Researcher: The target is a PadR family transcriptional regulator from a Theionarchaea archaeon.

Target sequence: MTYNIVNPTIPFRAKARNETETGHKNREKTGDDRVEEERTERDPKFEKSLISGIISLVLLSIISTSREPLYGYLIWKKMETRENGNVTLKQGTIYPVLRMLQKEGLLESKIRASDSGPARRYYWITAKGEATLKIWKESWYSARDFVEKILGGETNE

Starting binder: NEEEEKEIEEARRKLMEWIEHEMNVVQALLNEKRASGSSDEKEIEELEEELENLKELVKKASSYEELEEAEDSLYEIFERVSELQ

Modelled complex:
């Protein structure tokens, strides 16, 4: 019935436990009043657009740095963890991207049995994928530097 | 040959097991969205119908390739369910 015991949706399990473990103040980062005050309004549509444009780079990098093959939930969870729980993409949105990367020869996958659960599709990076990732990282760093110069107003000179 | 056919059938069985597991995950997510009350019930019912149709396709699939196509369809449904309010 339940897929991963770690349910990514907070309301389902958080609500069941909040009444007994309440003390959840969610104000522990009050050391930065300006950030919270300045960031009361967010634009989730824009944020999703940003990550969607680089999602292939992100997923390929996560898989490349893993010492072992990963299945989809773990890949998504690693992305969520690096964003401190501010993941703007839902778990189900990564699977078409993983499939595309596999079709392009950047990933391989295989269904494997698991010791503690159902069979799962595991992914790992190919040699072509590693070479492609290197190129994509350099493109990203150039784009990042360009954007930072524009946003930072580095030169009016 | 006979040994190759056994390997193909085992791969097909493992893929079917994976697909069936993931269809249950998607159904559980749909149930969660319905319980929250924030999603459009008509959209939920449409996605459930698509999922049920996919379950029938998986039952009728006779080759590994047909199961791979079903898996791709499942990913599309999963994405849409994940994006529900």
């Amino acid at each position: 019935m339940t897929y991963n015991i770690v349910n990514p949706t907070i309301p389902f399990r958080a609500k069941a436990r909040n009444e007994t473990e309440t003390g959840h103040k969610n104000r522990e980062k009050t050391g930065d009043d300006r950030v919270e005050e300045e960031r009361t309004e967010r634009d989730p549509k824009f944020e999703k657009s940003l990550i969607s444009g680089i999602i292939s780079l992100v997923l390929l990098s996560i898989i490349s740095t893993s010492r072992e093959p990963l299945y989809g939930y773990l890949i998504w969870k690693k992305m969520e963890t690096r964003e401190n729980g501010n993941v703007t993409l839902k778990q189900g949105t990564i699977y078409p991207v993983l499939r595309m990367l596999q079709k392009e020869g950047l990933l391989e996958s295989k269904i494997r049995a698991s010791d503690s659960g159902p069979a799962r599709r595991y992914y790992w990076i190919t040699a072509k994928g590693e070479a492609t990732l290197k190129i994509w990282k350099e493109s990203w760093y150039s784009a990042r530097d360009f954007v930072e110069k524009i946003l930072g107003g580095e030169t009016n000179e | 040959n006979e040994e190759e056919e056994k390997e193909i059938e085992e791969a097909r069985r493992k893929l079917m097991e994976w697909i069936e597991h993931e269809m249950n995950v998607v159904q559980a997510l749909l149930n969660e969205k319905r319980a929250s009350g924030s999603s459009d019930e008509k959209e939920i019912e449409e996605l459930e119908e698509e999922l049920e149709n996919l379950k029938e396709l998986v039952k009728k699939a006779s080759s590994y390739e047909e199961l791979e196509e079903a898996e791709d369809s499942l990913y599309e449904i999963f994405e849409r369910v994940s994006e529900l309010q």

Modeller: None of these binders has been made or tested, so every structure and binding effect here is a prediction.

Researcher: What happens with methionine in place of the binder's Asp72, on helix 3, which forms salt bridges with the target's Arg99 and Lys103?

Modeller: That variant scores below the starting design and has no reliable pose. Methionine cannot pair with those positive side chains, which probably explains the drop.

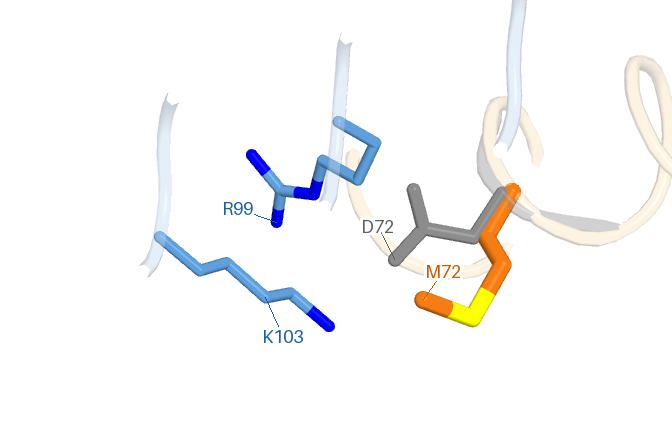
Methionine in place of Asp72, overlaid on the earlier pose near Arg99 and Lys103, with the old side chain gray, the new one orange and target residues blue. These views use one predicted model apiece and draw its polar contacts as dashes; only those that persist from model to model count as bonds in the text.

Researcher: On helix 1, Trp18 rests against the target's Ile111, Arg120 and Arg121. What about aspartate there?

Modeller: It is predicted to bind much more weakly, and its placement is uncertain. A small, charged side chain presumably cannot replace the broad ring that covers Ile111, even with arginines nearby.

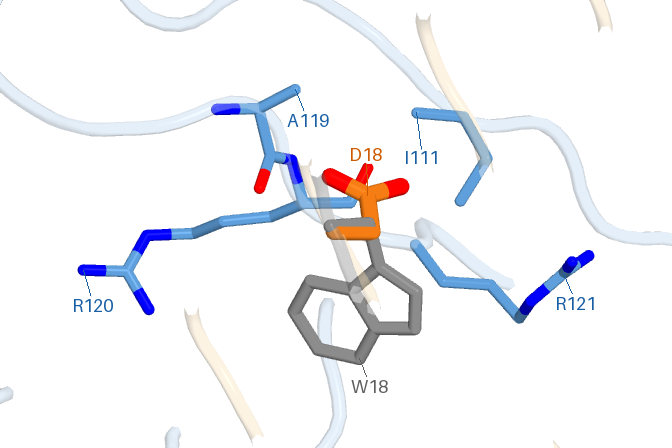
Aspartate in place of Trp18, overlaid on the earlier pose beside Ile111, Arg120 and Arg121.

Researcher: And alanine in place of Glu32, a helix 1 residue with no lasting target contact?

Modeller: This scores far above the start and becomes the working design. Ala32 makes no stable contact either. Elsewhere, the target's Arg99 gains a salt bridge to the binder's Glu71 and packs against Tyr75 instead of Asp72. Alanine favors helices and might steady the binder, but no direct contact explains the gain.

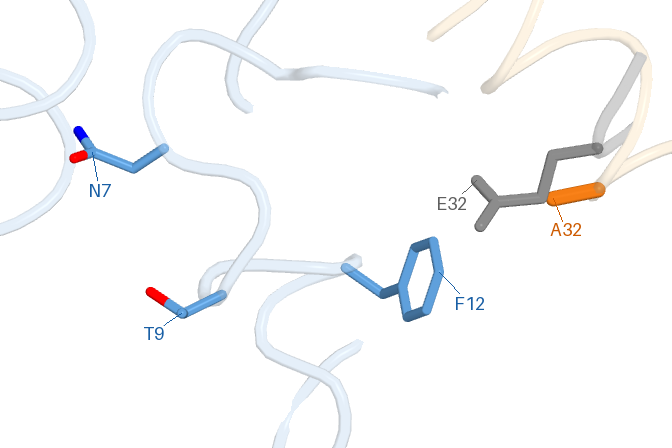
Alanine in place of Glu32, with the target's Asn7, Thr9 and Phe12.

Researcher: Glu83, near the end of helix 3, pairs with the target's Lys48 and touches Thr93. How does lysine fare in its place?

Modeller: Far below the working design, with no dependable pose. Reversing the charge likely turns attraction to Lys48 into repulsion.

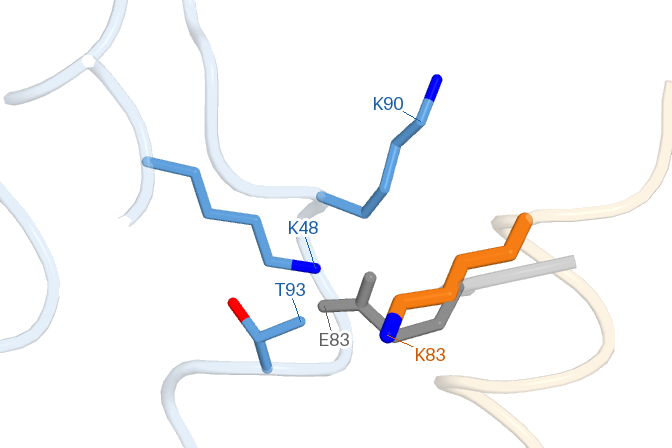
Lysine in place of Glu83, with the target's Lys48, Lys90 and Thr93.

Researcher: What about isoleucine in place of Trp18, which now lies against the target's Ile111, Ala119, Arg120 and Arg121?

Modeller: Predicted binding is weaker. Ile18 keeps those neighbors except Arg121, which also loses its packing against the binder's Glu71, while the binder's Glu76 picks up Pro96. Being hydrophobic seems insufficient here; a flat ring may cover this surface better.

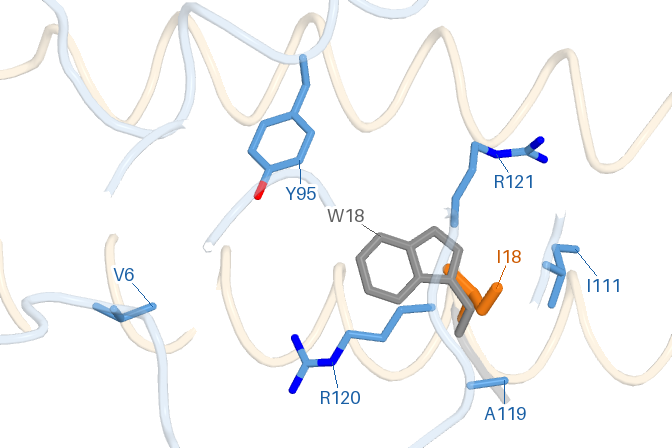
Isoleucine in place of Trp18, with the target's Ile111, Ala119, Arg120 and Arg121.

Researcher: Lys14, on helix 1, touches the target's Ile111 and Ala119. Suppose it becomes leucine?

Modeller: The variant is predicted to bind more tightly, and the swap joins Ala32 in the working design. Leu14 keeps those contacts and adds Ala113, although the binder's Trp18 slips off Arg121. This patch of the target is nonpolar, so leucine plausibly suits it better than a charged chain.

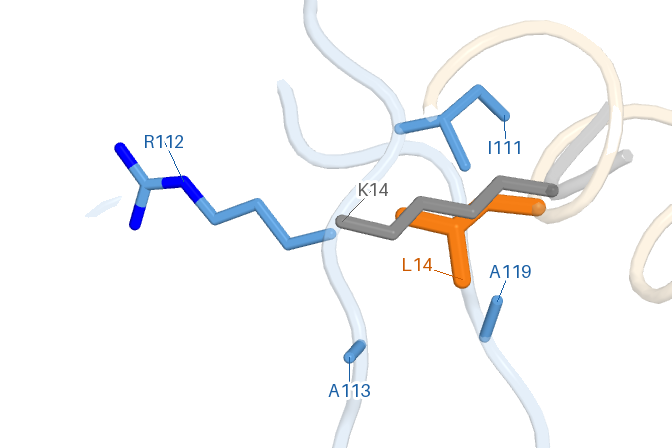
Leucine in place of Lys14, with the target's Ile111, Ala113 and Ala119.

Researcher: What does asparagine do in place of Glu83, the partner of the target's Lys48 and Thr93?

Modeller: It scores about level, so Glu83 stays. Asn83 hydrogen-bonds to Lys48 and gives up Thr93. Taken with the lysine variant, this suggests that a neutral polar partner for Lys48 is enough, whereas a positive one is unwelcome.

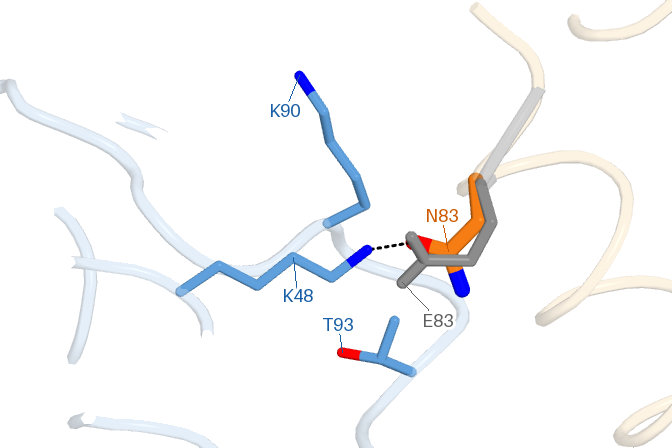
Asparagine in place of Glu83 near Lys48, Lys90 and Thr93, with the earlier binder overlaid on the new pose.

Researcher: Glu71, on helix 3, forms salt bridges with the target's Arg99 and Arg121 and packs against the latter. What if it is alanine?

Modeller: The variant falls far below the working design, and no trustworthy pose emerges. Glutamate probably ties the target's Arg99 helix and Arg121 strand to the binder, which a methyl group cannot do.

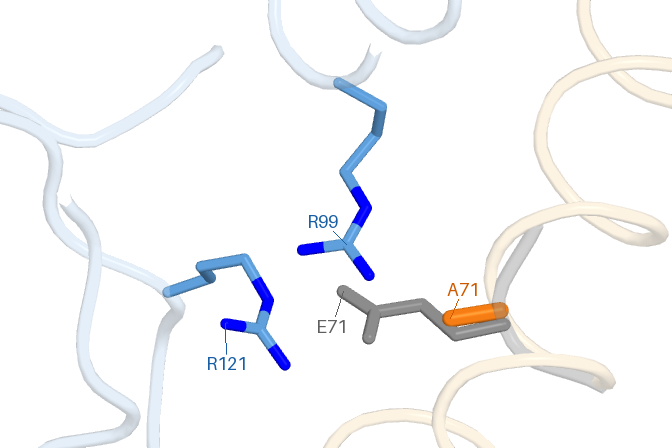
Alanine in place of Glu71, overlaid on the earlier pose beside Arg99 and Arg121.

Researcher: How about methionine in place of Leu15, which sits on helix 1 against the target's Ile111?

Modeller: Much weaker binding is predicted. Met15 still touches Ile111, and the binder's Trp18 regains Arg121. However, its Leu14 loses Ile111, its Glu68 loses a salt bridge to Arg121, and its Glu79 comes off Pro96. Leucine's shape may hold the surrounding side chains in position.

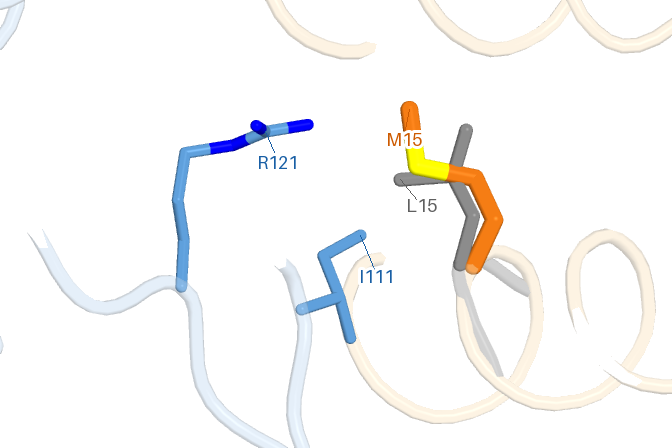
Methionine in place of Leu15 near Ile111 and Arg121, with the earlier binder overlaid on the new pose.

Researcher: Glu17, on helix 1, only grazes the target's Pro118 and Ala119. What does tyrosine do there?

Modeller: It scores far below the working design. Tyr17 does pack against those loop residues, but the binder's Leu14 loses Ala113. The bulky ring may nudge the loop out of position, though the contacts hardly account for so large a drop.

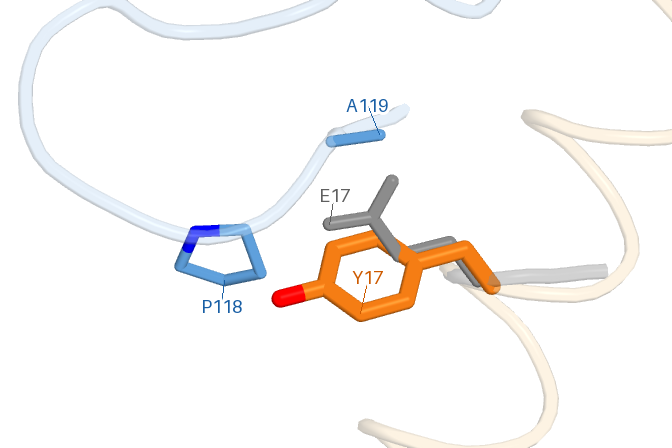
Tyrosine in place of Glu17, with the target's Pro118 and Ala119.

Researcher: And arginine in place of Leu14, which covers the target's Ile111, Ala113 and Ala119?

Modeller: That is predicted to bind more weakly. Arg14 retains only Ala119. As with the original lysine, a long, charged side chain seems a poor match for this nonpolar patch.

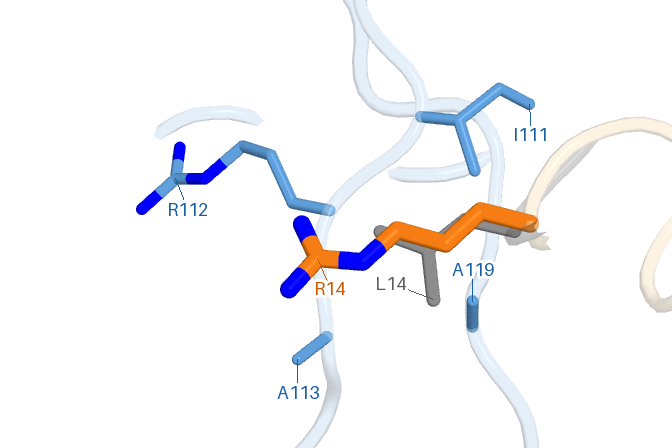
Arginine in place of Leu14, with the target's Ile111, Ala113 and Ala119.

Researcher: Asp72 still pairs with the target's Arg99 and Lys103. How does alanine compare?

Modeller: It scores lower. Ala72 touches Arg99 but cannot form salt bridges. The binder's Glu68 also loses its pairing with Arg121, while Trp18 regains contact with that arginine. Since methionine falls short too, the negative charge is probably what counts.

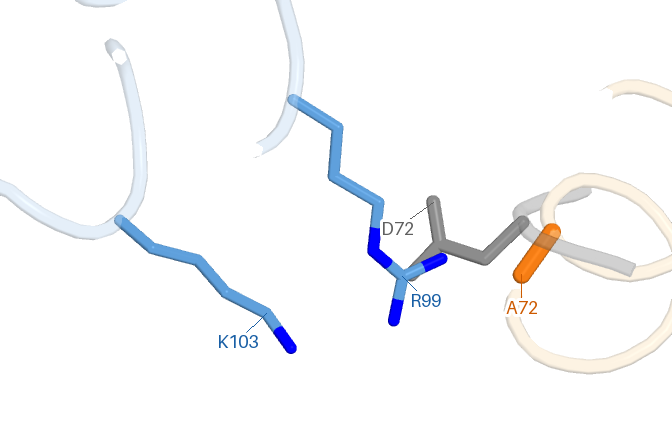
Alanine in place of Asp72, with the target's Arg99 and Lys103.

Researcher: What about methionine in place of Phe78, which lies on helix 3 against the target's Gln91, Gly92 and Tyr95?

Modeller: Predicted binding is essentially unchanged, and Phe78 stays. Met78 keeps only Tyr95; the binder's Leu14 gains Arg112 and its Glu83 leaves Thr93. Hydrophobic contact with Tyr95 may be the main requirement, with the ring optional.

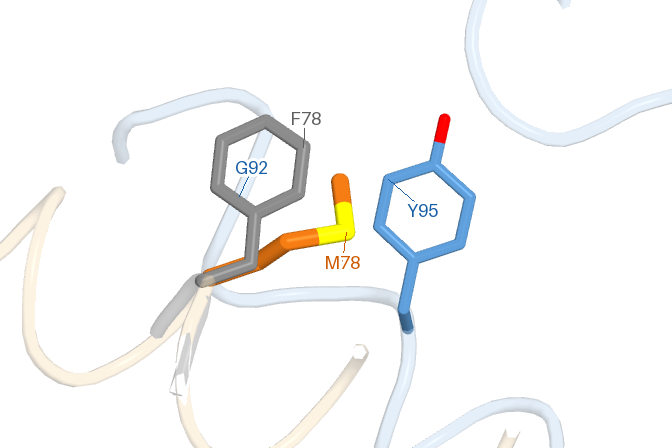
Methionine in place of Phe78 near Gly92 and Tyr95, with the earlier binder overlaid on the new pose.

Researcher: Suppose isoleucine takes the place of Leu14, against the target's Ile111, Ala113 and Ala119?

Modeller: The variant scores far below the working design and cannot be placed with confidence. Isoleucine is the same size as leucine but branches closer to the backbone, which may hamper both the helix and the fit. Shape appears to matter alongside hydrophobicity.

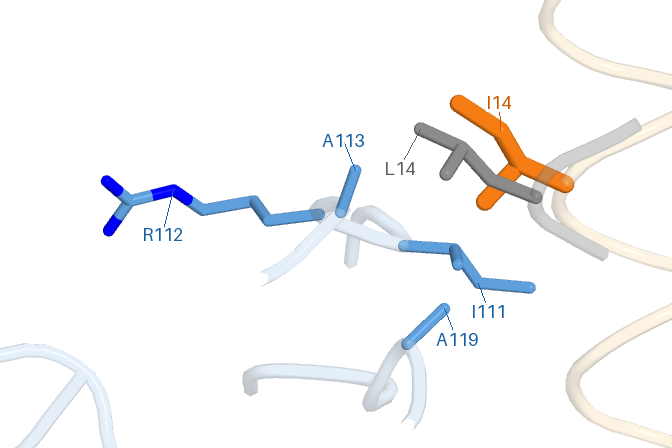
Isoleucine in place of Leu14, with the target's Ile111, Ala113 and Ala119.

Researcher: And valine in place of Leu15, the other leucine touching the target's Ile111?

Modeller: Binding is predicted to be far weaker. Val15 reaches Ile111 and the binder's Trp18 regains Arg121, but its Leu14 loses Ile111 and Ala119, and its Glu68 parts from Arg121. Methionine causes similar losses, so Leu15 probably supports its neighbors in a way neither substitute can.

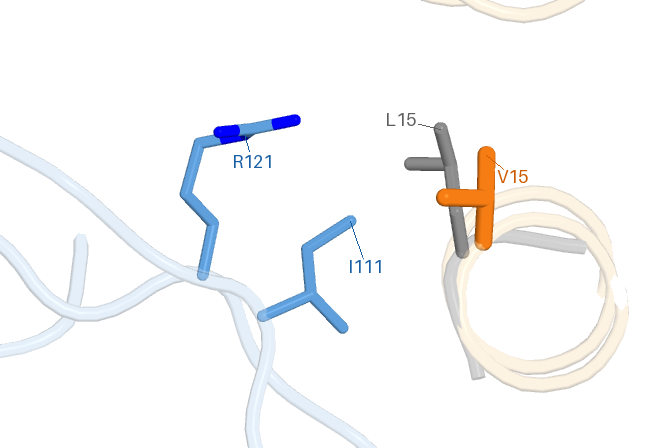
Valine in place of Leu15, with the target's Ile111 and Arg121.

Researcher: What happens with phenylalanine in place of Glu71, which bridges the target's Arg99 and Arg121?

Modeller: It lands far below the working design, without a reliable pose. Aromatic rings can stack on arginine, yet neither this ring nor alanine stands in for glutamate. The missing negative charge is the likely common cause.

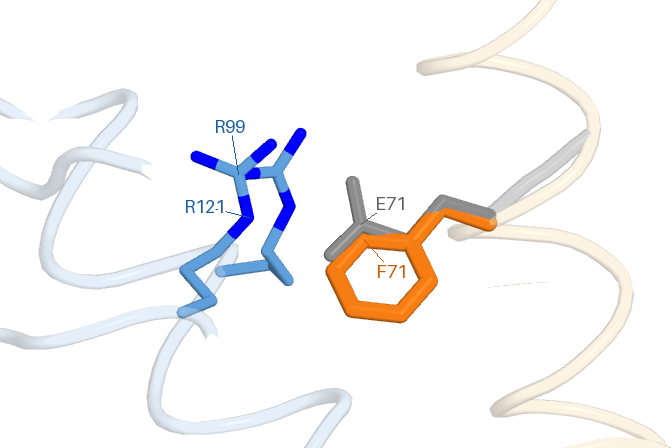
Phenylalanine in place of Glu71, overlaid on the earlier pose beside Arg99 and Arg121.

Researcher: What about tyrosine in place of Trp18 together with asparagine in place of Glu76? Trp18 touches the target's Ile111, Ala119 and Arg120, while Glu76, on helix 3, has no persistent contact.

Modeller: The pair scores above the working design, and both swaps are carried forward. Tyr18 keeps those contacts and adds Arg121, the binder's Glu22 gains a salt bridge to Arg120, and Asn76 makes no stable contact. Tyrosine fits the idea that this surface suits a flat ring, but neither swap appears alone, so the credit cannot be assigned.

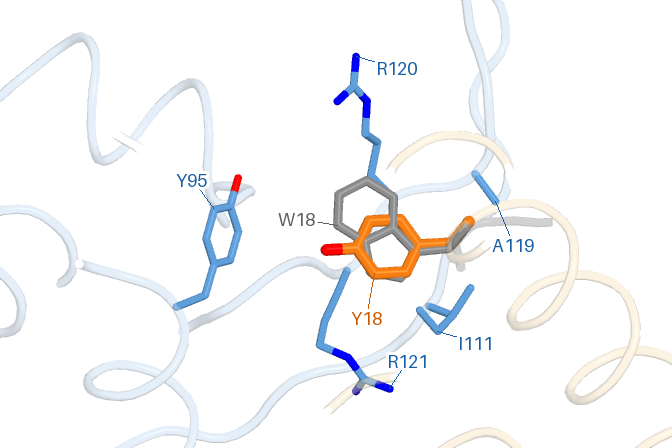
Tyrosine in place of Trp18, with the target's Ile111, Ala119, Arg120 and Arg121.

Researcher: Glu79, on helix 3, rests on the target's Thr93. How does leucine do there?

Modeller: It scores about the same, so Glu79 remains. Leu79 touches Gly92 as well as Thr93, and the binder's Asp72 regains its salt bridge to Lys103. Meanwhile, its Glu22 loses Arg120 and its Glu83 loses Thr93. The gains and losses may simply cancel.

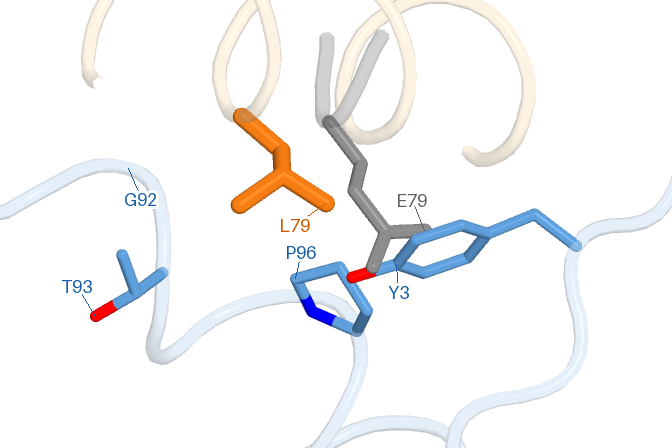
Leucine in place of Glu79, with the target's Gly92, Thr93 and Pro96.

Researcher: Which design is best overall?

Modeller: The one carrying Leu14, Tyr18, Ala32 and Asn76. It scores far above the start, and its interface is modelled with confidence.

Final sequence: NEEEEKEIEEARRLLMEYIEHEMNVVQALLNAKRASGSSDEKEIEELEEELENLKELVKKASSYEELEEAEDSLYNIFERVSELQ

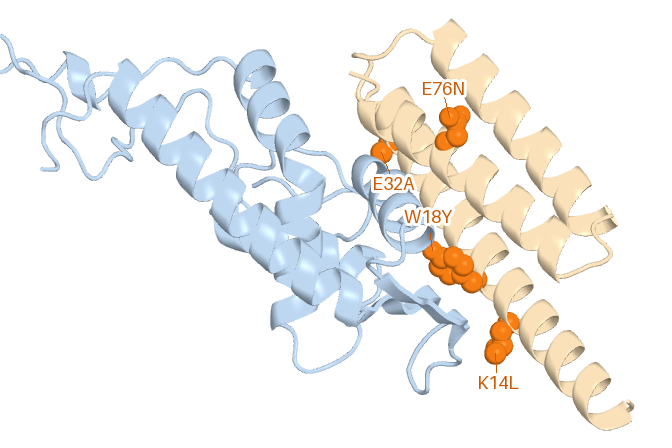
The whole final complex, with the target pale blue, the binder pale orange and side chains that differ from the start as orange spheres.

Researcher: What does this target want from a binder?

Modeller: On helix 1, the predictions favor leucines at positions 14 and 15 against the target's Ile111, and an aromatic ring at 18 spanning Ile111 and Ala119 through Arg121. They also favor alanine over glutamate at 32, away from the interface, for reasons that remain unclear.

On helix 3, they favor acidic residues at 71 and 72, facing the target's Arg99 and Arg121. The binder's Glu22 and Glu68 add salt bridges to Arg120 and Arg121, and its Tyr75 covers Tyr95, Pro96 and Arg99, though none of these is varied. There is more freedom farther along: phenylalanine or methionine at 78, glutamate or leucine at 79, and glutamate or asparagine at 83, facing the target's Lys48.

The predictions argue against removing the charge at 71 or 72, putting a positive charge at 14 or 83, losing the ring at 18, or adding tyrosine at 17. They also disfavor seemingly mild swaps of the leucines: isoleucine at 14, and methionine or valine at 15.